Q: The target is an ArsR family transcriptional regulator from Alphaproteobacteria: MMPLDLLRENSEAMANRLRILSHPDRLLMLCRMSDEEVTVGELVELTGMSQSAVSQHLAKFRDMGLVTVRPDAQTRYYKLVDNDVRQIILALWEICQAGMSGAPDSCASA

The starting antibody Fv, with heavy (HC) and light (LC) chains each numbered sequentially, is: VH: QITLKESGPTLVKPTQTLTLTCTFSGFSLATALALVSWIRQPPGKALEWLALILTTGNVWNNPSLKSRLTVTKDTSKNQVVLTMTNMDPVDTATYYCARFHIIPGFVYWGQGTLVTVSS VL: DIQMTQSPSSLSTSVGDRVTITCRASQGISNRLAWYQQKPGKAPKLLIYEASLLRSGVASRFSGSGSGTDFTFTISSLQPEDVATYFCQQDYGTPFTFGQGTKLEIK

Backbone model:
């Protein structure tokens, strides 16, 4: 029995989370909803995507169990509930903010 | 409902050490991965950011005050503690704790506590 | 450190007037700028984030614009309850820094 096969299976869930985060708009959306509920309209304003595109991403997040939705009349409120995704987002932010004055819009500055 | 409340002495003599505690309700420091700052405001003056404690427990300090500041968290008591050494009358200010959200920013603030430094 | 300079430091105007406050960063900060309202004896309240996005529950007469180094905060029609001090704040880099504030009063 190869120990690597067991390690591969244990890392699969984290790799799936990294795949979700490997899209600029998804990263921004998940960051915005990590500590506070948001509406589709607020995410449209934040990202500049169409409402249908935002809704498709939210559906994917909900199907994967990353976010919860709270209905209130005609409005849906979304919040990130996955702690692993939230930890990755905070780690990325910490890299960009690690005492660097003048950090660029992107964490991967050239 | 999320609330933050600062507690500690309101009068401190010069050279003494100030200890302030921020107590959280409506979320758990153990599970919420909150980013917490201390921010002060001298009477009639601009807000000054003092420190941010990260989810890891690491602390980013305002460089101008780094040697005087210690910030720790106690997740079992749901508290963040600021310690500031060698207090001086210029440190007289209202001290706030606030929860930082990467987006949109400092959303939740305590009511603030005025600390007066005088003989 | 990134210095935030507000103008004017105080402003006295009439109900219904348009109010404009500017904030300048000492270096480019992209859109990492927020505007806060603070009433006497109270903690600041976040009004605008990402330079131009209005917080949920904040009146639509408040707006913000700008990017890079020059930012503007506007109240389209001043109301009596808008009497307060207004601050800009950057979170582009540490230390996070605030403007010195603009005290807004009604004539």
């Amino acid at each position: 029995m190869m120990p690597l096969d067991l390690l591969r299976e244990n890392s699969e869930a984290m790799a799936n989370r990294l795949r979700i985060l490997s899209h600029p708009d998804r990263l921004l959306m998940l960051c915005r909803m990590s500590d506070e509920e948001v509406t589709v309209g607020e995410l449209v304003e934040l990202t500049g995507m169409s409402q249908s595109a935002v809704s498709q991403h939210l559906a994917k997040f909900r199907d994967m169990g990353l976010v919860t939705v709270r209905p209130d009349a005609q409005t849906r409120y979304y919040k990130l509930v996955d702690n692993d995704v939230r930890q990755i987002i905070l780690a990325l932010w910490e890299i960009c903010q690690a005492g660097m004055s003048g950090a660029p819009d992107s964490c991967a500055s050239a | 409902q999320i609330t933050l409340k600062e507690s500690g002495p309101t009068l401190v003599k010069p050279t003494q050490t100030l200890t302030l505690t921020c107590t959280f309700s409506g979320f758990s420091l153990a599970t919420a991965l909150a980013l917490v700052s201390w921010i002060r405001q001298p009477p009639g003056k601009a807000l000054e950011w003092l420190a941010l404690i990260l989810t890891t427990g690491n602390v980013w300090n305002n460089p101008s005050l780094k040697s005087r500041l210690t910030v720790t968290k106690d997740t079992s008591k749901n508290q963040v503690v600021l310690t500031m050494t060698n207090m001086d009358p210029v440190d007289t200010a209202t001290y706030y704790c606030a929860r930082f959200h990467i987006i949109p920013g400092f959303v939740y603030w305590g009511q603030g506590t005025l600390v007066t430094v005088s003989s | 450190d990134i210095q935030m300079t507000q103008s004017p430091s105080s402003l006295s105007t009439s109900v219904g007037d348009r109010v404009t406050i500017t904030c300048r960063a000492s270096q480019g900060i992209s859109n990492r700028l927020a505007w806060y309202q603070q009433k006497p004896g109270k903690a600041p309240k976040l009004l605008i984030y990402e330079a131009s996005l209005l917080r949920s529950g904040v009146a639509s007469r408040f707006s913000g614009s700008g990017s890079g180094t020059d930012f503007t905060f506007t109240i389209s029609s001043l109301q009596p309850e808008d009497v307060a001090t207004y601050f800009c704040q950057q979170d582009y880099g540490t230390p996070f820094t605030f403007g010195q504030g603009t005290k807004l009063e009604i004539k």

A: Every structure and outcome here is a computational prediction, with no laboratory measurement behind it.

Q: What does HC p.Leu35Arg/p.Leu54Arg do in CDR-H1 and CDR-H2?

A: Predicted binding is greatly reduced, so the starting design remains the reference. HC Leu35 rests against target Leu90 and Trp93, and HC Leu54 against target Glu94. With the arginines, no reliable binding pose emerges. Burying a charge against that hydrophobic patch is a plausible cause, though neither change is tested alone.

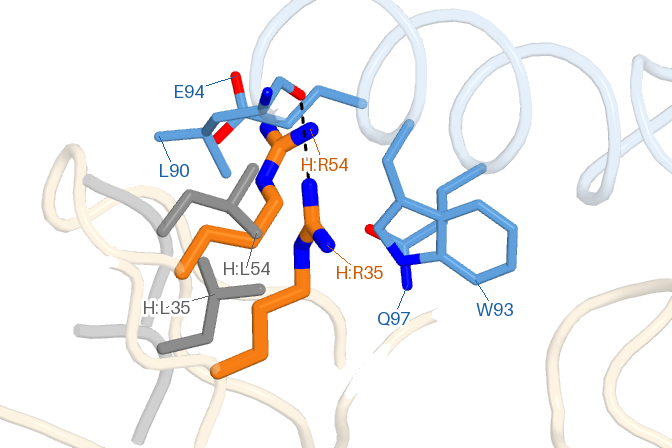
HC p.Leu35Arg/p.Leu54Arg, with old side chains gray, new ones orange, and target Leu90, Trp93, Glu94 and Gln97 blue. In every panel, a dashed line is a polar contact in that particular model; the text counts only contacts that most of the models share.

Q: What about HC p.Leu33Gly/p.His101Gly, in CDR-H1 and CDR-H3?

A: This candidate underperforms badly in silico. In the reference, HC Leu33 touches target Arg86, Gln87 and Leu90, and HC His101 meets target Asp35. Glycine removes both side chains and loosens the loops, which may be why the antibody cannot be placed confidently.

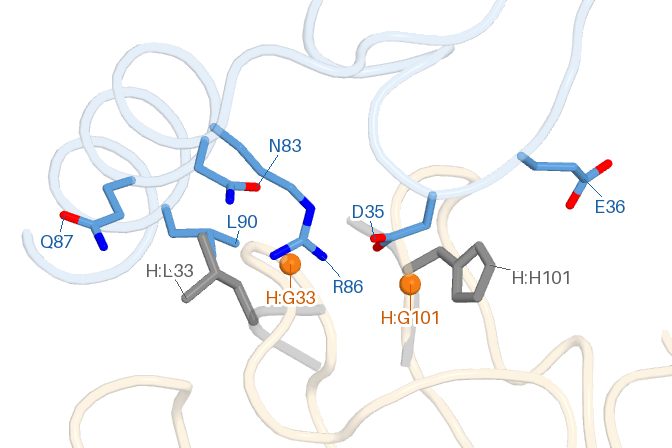
HC p.Leu33Gly/p.His101Gly overlaid on the reference pose, near target Asp35, Arg86 and Leu90.

Q: How does HC p.Ile103Arg fare with LC p.Ser30Thr/p.Leu53Thr/p.Arg55Ser?

A: The modelled interface deteriorates sharply, leaving the pose uncertain. HC Ile103 normally nestles against target Cys31, Arg32 and Leu46, where arginine could meet charge repulsion. The changes also put at risk LC Leu53's packing against target Glu45 and Leu46, and LC Arg55's salt bridge to target Glu36. LC Ser30 has no stable partner to lose.

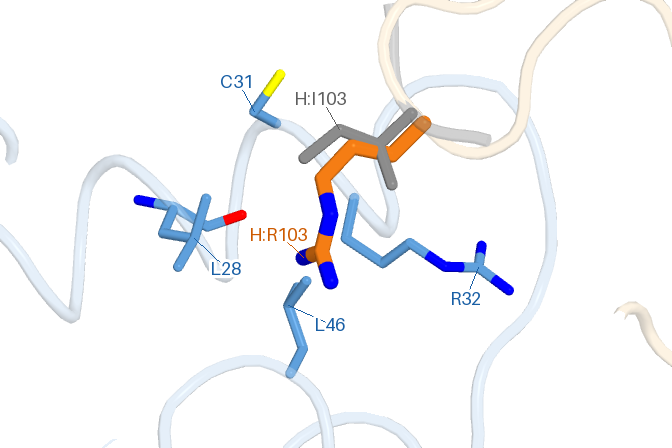
HC p.Ile103Arg overlaid on the reference pose, near target Cys31, Arg32 and Leu46.

Q: And HC p.His101Asn/p.Ile103Val, both in CDR-H3?

A: Predicted binding is reduced. Both side chains shrink, perhaps loosening the loop's fit against target Asp35 and the Cys31, Arg32 and Leu46 patch. The candidate's pose is too doubtful to confirm that.

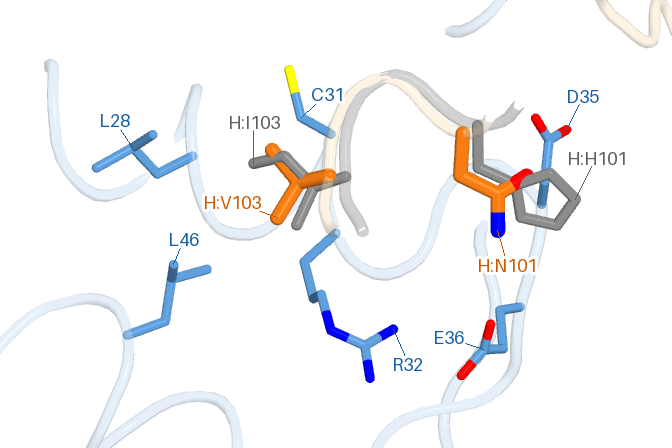
HC p.His101Asn/p.Ile103Val beside target Cys31, Arg32, Asp35 and Leu46.

Q: What happens with HC p.Leu33Asn alone?

A: It is predicted to be very harmful, and no dependable pose remains. HC Leu33 combines a backbone hydrogen bond to target Arg86 with packing along that helix. Asparagine could keep the bond but offers less nonpolar surface, so this particular reference may depend on the packing.

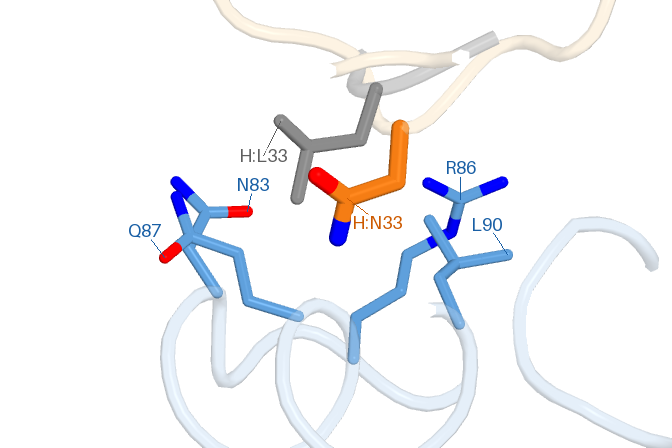
HC p.Leu33Asn overlaid on the reference pose, near target Arg86, Gln87 and Leu90.

Q: What comes of HC p.Leu35Trp/p.Val107His with LC p.Ser56Tyr/p.Tyr92Val?

A: Predicted binding falls steeply, and the new contacts cannot be read reliably. Tryptophan may be too bulky where HC Leu35 meets target Leu90 and Trp93. The other changes could contribute: LC Tyr92 has a backbone hydrogen bond to target Gln97, while HC Val107 and LC Ser56 graze target Glu36 and Glu42, respectively.

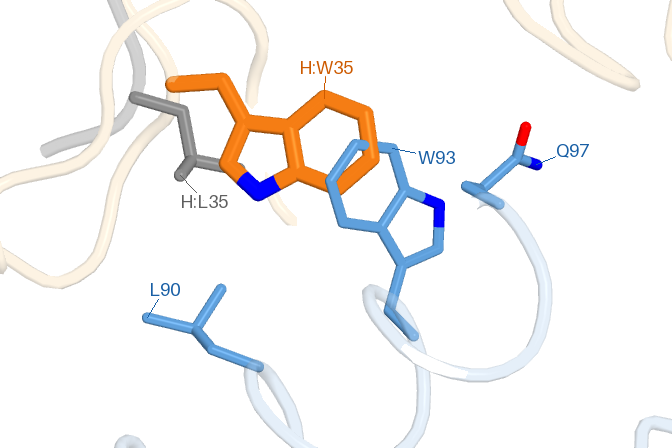
HC p.Leu35Trp overlaid on the reference pose, near target Leu90, Trp93 and Gln97.

Q: How about HC p.Thr31His/p.Leu33Asn/p.Phe100Tyr with LC p.Ser30Tyr?

A: It underperforms in silico, without a trustworthy pose. HC Thr31 and LC Ser30 make no lasting contacts in the reference. Suspicion therefore falls on losing HC Leu33's packing, or on adding a hydroxyl where HC Phe100 meets target Trp93, but the effects cannot be separated.

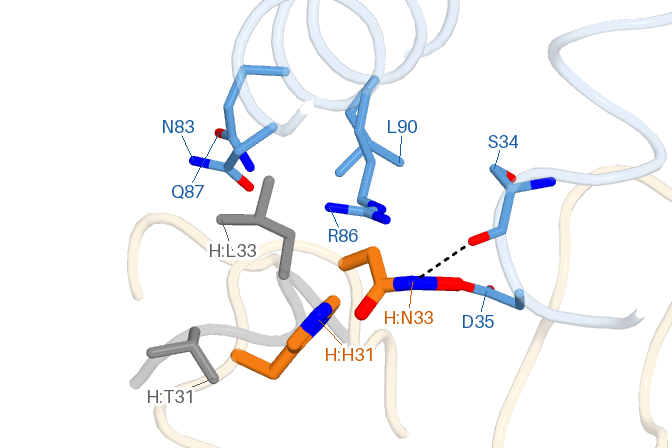
HC p.Thr31His/p.Leu33Asn beside target Asp35, Asn83, Arg86 and Leu90.

Q: What does HC p.Leu33Val/p.Trp60Phe/p.Ile103Leu/p.Pro104Val do across the three heavy-chain loops?

A: The modelled interface improves, and this candidate becomes the reference. HC Val104 packs against target Arg32, which proline only brushes, and HC Leu103 keeps isoleucine's partners. The smaller HC Val33 and Phe60 retain packing only with target Arg86 and Gln97, respectively. HC Asn58 gains a hydrogen bond to target Glu94, while LC Asp91 loses its backbone bond to target Gln97. All four replacements are hydrophobic and may refine the fit, but none can take individual credit.

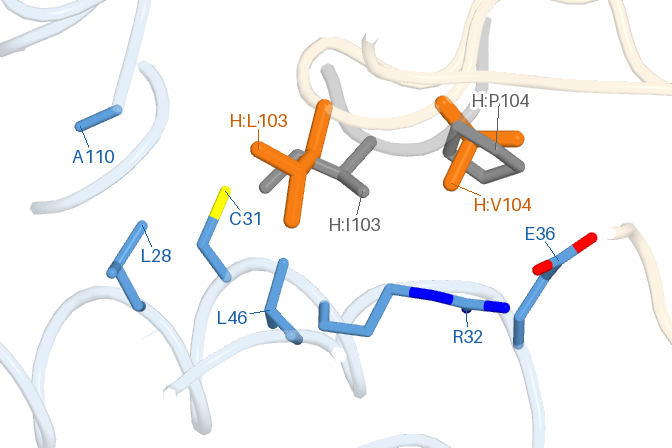
HC p.Ile103Leu/p.Pro104Val beside target Cys31, Arg32, Glu36 and Leu46.

Q: On that reference, what is the effect of HC p.Asn58His/p.Val107Lys?

A: Predicted binding is much reduced. HC His58 keeps the hydrogen bond to target Glu94, and HC Lys107 turns a glancing contact with target Glu36 into a salt bridge. However, the lysine sits near the positive target Arg32, LC Arg55 loses its own bridge to Glu36, and LC Leu53 leaves target Leu46. The added charge seems to compete with an existing pairing.

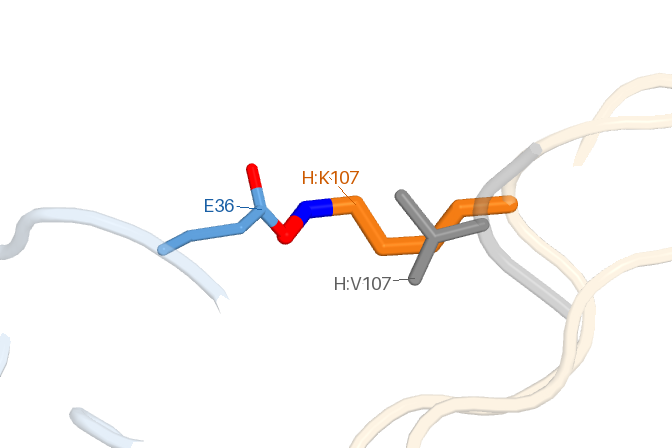
HC p.Val107Lys beside target Glu36.

Q: And HC p.Leu35Met/p.Phe60Thr?

A: The pair is predicted to be harmful. HC Met35 still lies against target Leu90 and Trp93, but HC Thr60 gives up the ring's packing with target Gln97 and only skims target Met100. HC Asn58 also loses its bond to target Glu94. That points toward the missing ring in CDR-H2, without clearing methionine.

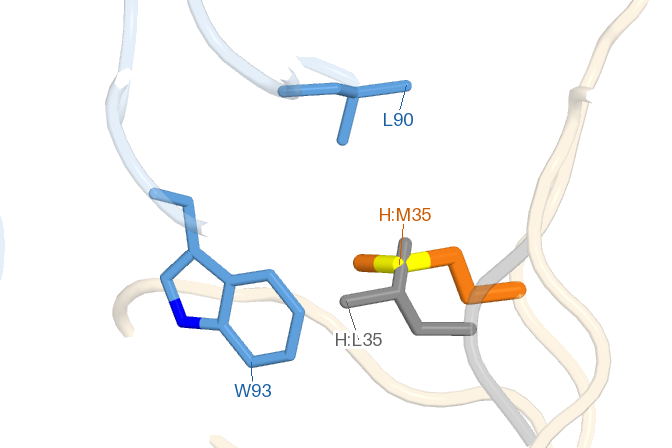
HC p.Leu35Met beside target Leu90 and Trp93.

Q: What about LC p.Asn31Phe/p.Arg55Ser, in CDR-L1 and CDR-L2?

A: The modelled interface deteriorates. Neither new residue finds a steady partner. LC Asn31 has little contact to lose, but replacing LC Arg55 removes the salt bridge to target Glu36, probably the larger cost. HC Thr55 also slips off target Leu90, and a new hydrogen bond from LC Ser56 to target Glu42 apparently cannot compensate.

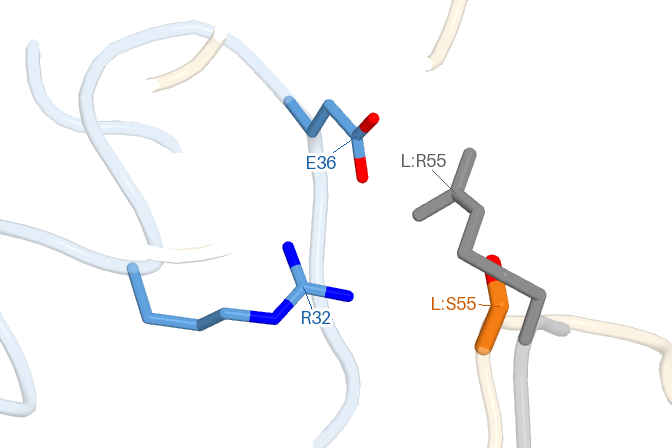
LC p.Arg55Ser beside target Arg32 and Glu36.

Q: How does HC p.Phe60Asn/p.His101Trp compare?

A: It underperforms by a wide margin in silico and has no convincing pose. In the current reference, HC His101 hydrogen-bonds to the backbone of target Cys31, Arg32 and Ser34, an arrangement the larger tryptophan is unlikely to reproduce. Removing the HC Phe60 ring from target Gln97 may add to the damage.

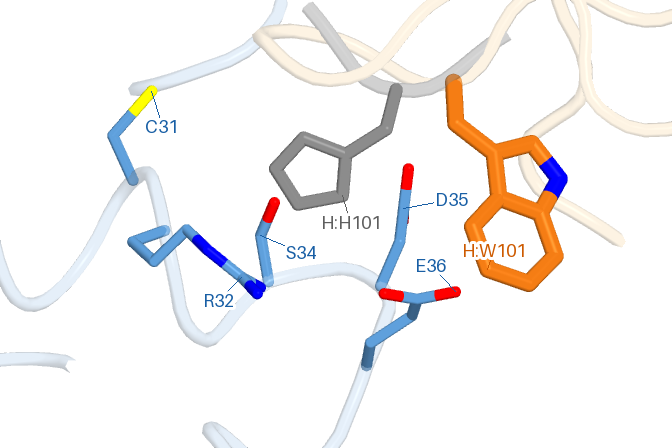
HC p.His101Trp beside target Cys31, Arg32, Ser34 and Asp35.

Q: What does HC p.Tyr108Trp do at the base of CDR-H3?

A: Predicted binding is improved, and the change is carried forward. Tyrosine has no consistent contact, whereas tryptophan reaches target Asp35, presumably through its larger ring system. Elsewhere, HC Thr55 takes over from HC Asn58 in hydrogen-bonding to target Glu94, and HC Leu35 loses contact with target Leu90. The gain belongs to this one change, though part may be indirect.

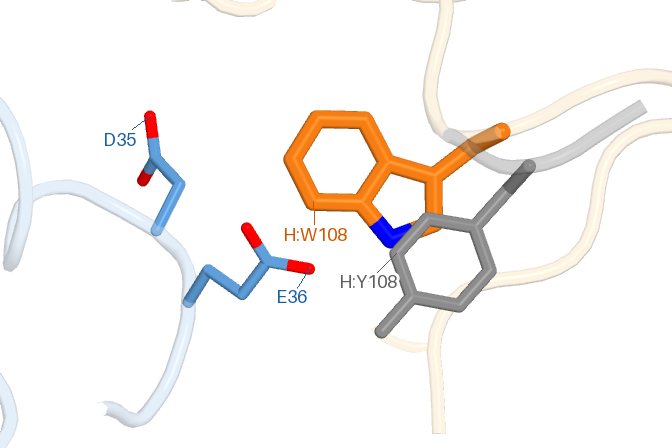
HC p.Tyr108Trp beside target Asp35 and Glu36.

Q: What follows from HC p.Val33Asn/p.Leu103Ile?

A: This candidate outperforms the reference in silico and replaces it. HC Asn33 keeps the backbone hydrogen bond that valine now makes to target Arg86. HC Ile103 holds target Cys31 and Arg32 but lets go of Leu28 and Leu46.

Those contacts hardly explain the gain, which may arise elsewhere: HC Ala32 adds a backbone bond to target Arg86, HC Leu35 meets target Glu94, and LC Tyr49 bonds to target Glu42. Since HC Asn33 is predicted to be very harmful in the starting design, its effect seems to depend on its surroundings.

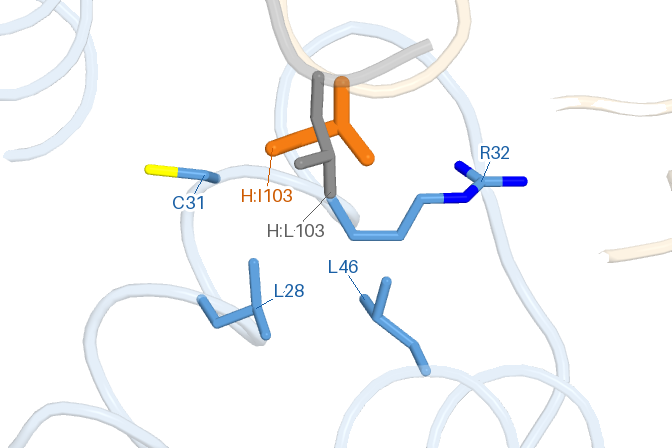
HC p.Leu103Ile beside target Leu28, Cys31, Arg32 and Leu46.

Q: And HC p.Phe60Trp, restoring the starting residue?

A: Predicted binding is essentially unchanged, so phenylalanine stays. It touches target Gln97 and Ala98, while tryptophan touches target Trp93, Gln97 and Met100. Either aromatic ring appears to cover this stretch of helix adequately.

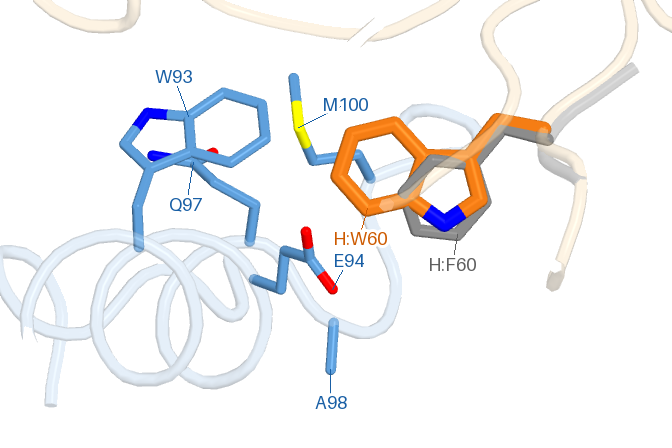
HC p.Phe60Trp beside target Trp93, Gln97, Ala98 and Met100.

Q: How does HC p.Leu54Asn/p.Thr55Arg fare in CDR-H2?

A: The modelled interface deteriorates severely. HC Asn54 still touches target Glu94, but HC Arg55 only grazes the helix, losing threonine's hydrogen bonds to Glu94 and its close packing. HC Ile102 leaves target Leu90, and HC Asn33 trades its bond to target Arg86 for one to Gln87. A short hydroxyl side chain may suit this spot better than a long one, even with a complementary charge.

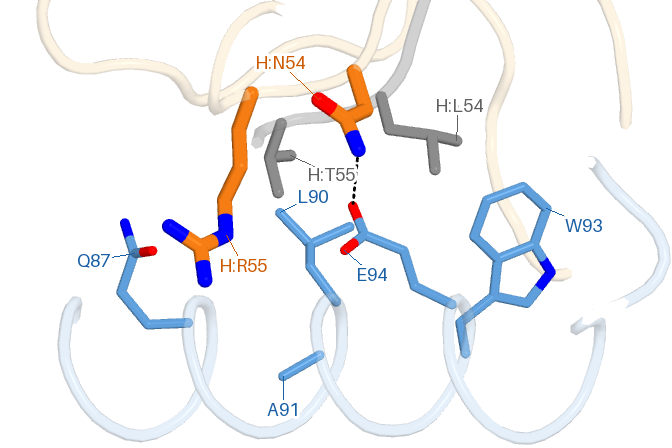
HC p.Leu54Asn/p.Thr55Arg beside target Gln87, Leu90, Ala91 and Glu94.

Q: What about HC p.Ala32Gln with LC p.Ser56Lys?

A: Together they are predicted to be helpful, and both enter the reference. HC Gln32 preserves the backbone bond to target Arg86. LC Lys56 replaces a backbone hydrogen bond to target Glu42 with a salt bridge, a plausible but unisolated source of the gain. HC Leu54 and Asn58 also pick up target Pro104, and HC Val59 pairs backbones with target Asp105. In exchange, LC Tyr49 releases target Glu42 and HC Trp108 loses a contact with target Glu36.

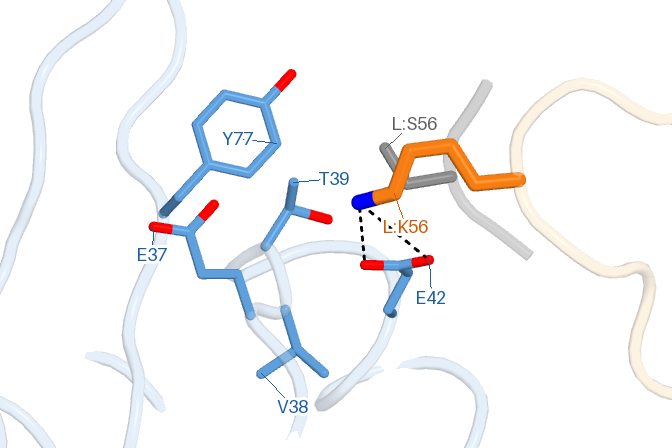
LC p.Ser56Lys beside target Glu37, Val38, Glu42 and Tyr77.

Q: What happens with HC p.Thr56Asn/p.His101Leu and LC p.Asp91Asn/p.Gly93Arg?

A: Predicted binding is reduced, and the pose shifts. HC Leu101 lies against target Asp35 and Glu36 but cannot make histidine's hydrogen bonds to the target backbone. HC Gln32 and Asn33 also lose their bonds to target Arg86. These losses probably outweigh new bonds from HC Asn56 and Asn58 to target Glu94. The two LC positions make marginal contact at most, before or after.

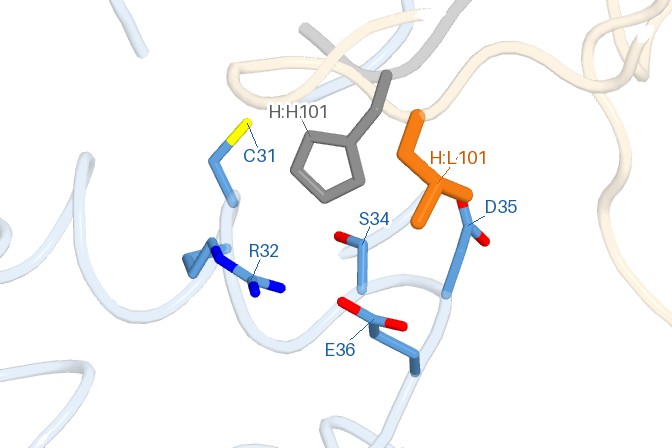
HC p.His101Leu beside target Arg32, Ser34, Asp35 and Glu36.

Q: Which design comes out best overall?

A: The one carrying HC p.Ala32Gln/p.Leu33Asn/p.Trp60Phe/p.Pro104Val/p.Tyr108Trp and LC p.Ser56Lys. It far outperforms the start in silico, with a confidently modelled interface: VH: QITLKESGPTLVKPTQTLTLTCTFSGFSLATQNALVSWIRQPPGKALEWLALILTTGNVFNNPSLKSRLTVTKDTSKNQVVLTMTNMDPVDTATYYCARFHIIVGFVWWGQGTLVTVSS VL: DIQMTQSPSSLSTSVGDRVTITCRASQGISNRLAWYQQKPGKAPKLLIYEASLLRKGVASRFSGSGSGTDFTFTISSLQPEDVATYFCQQDYGTPFTFGQGTKLEIK

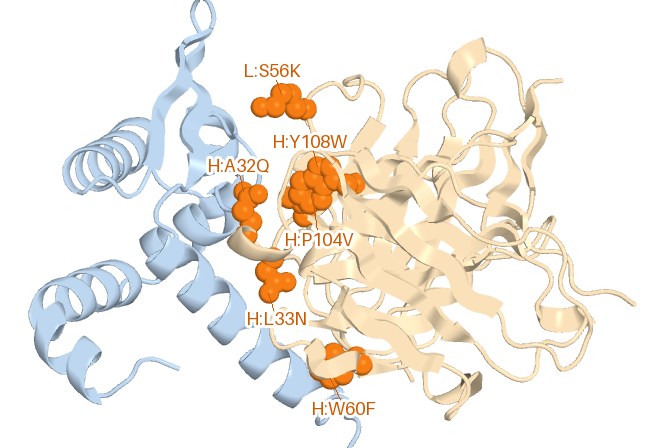
The whole final complex, with the target pale blue, the binder pale orange, and side chains that differ from the start as orange spheres.

Q: What does this target want from a binder?

A: The predictions favor a hydrophobic core around target Trp93, supplied by HC Leu35, Leu52, Phe100 and Ile102 and LC Phe96. They also favor an aromatic ring at HC 60 against target Gln97, and aliphatic side chains at HC 103 and 104 against target Arg32.

Around that core, they favor well-placed polar groups: HC His101 bonding to the target backbone, HC Thr55 to target Glu94, and the backbone of HC 32 and 33 to target Arg86. The acidic target residues Asp35, Glu36 and Glu42 pair with HC Arg99, LC Arg55 and LC Lys56, respectively, and HC Trp108 adds packing against Asp35.

The warnings come mostly from combined changes, so they are tentative. The predictions disfavor charge or great bulk at HC 35, arginine at HC 55 or 103, small polar residues at HC 60, and replacing HC His101. They also argue against removing the LC Arg55 salt bridge or crowding it with another positive charge.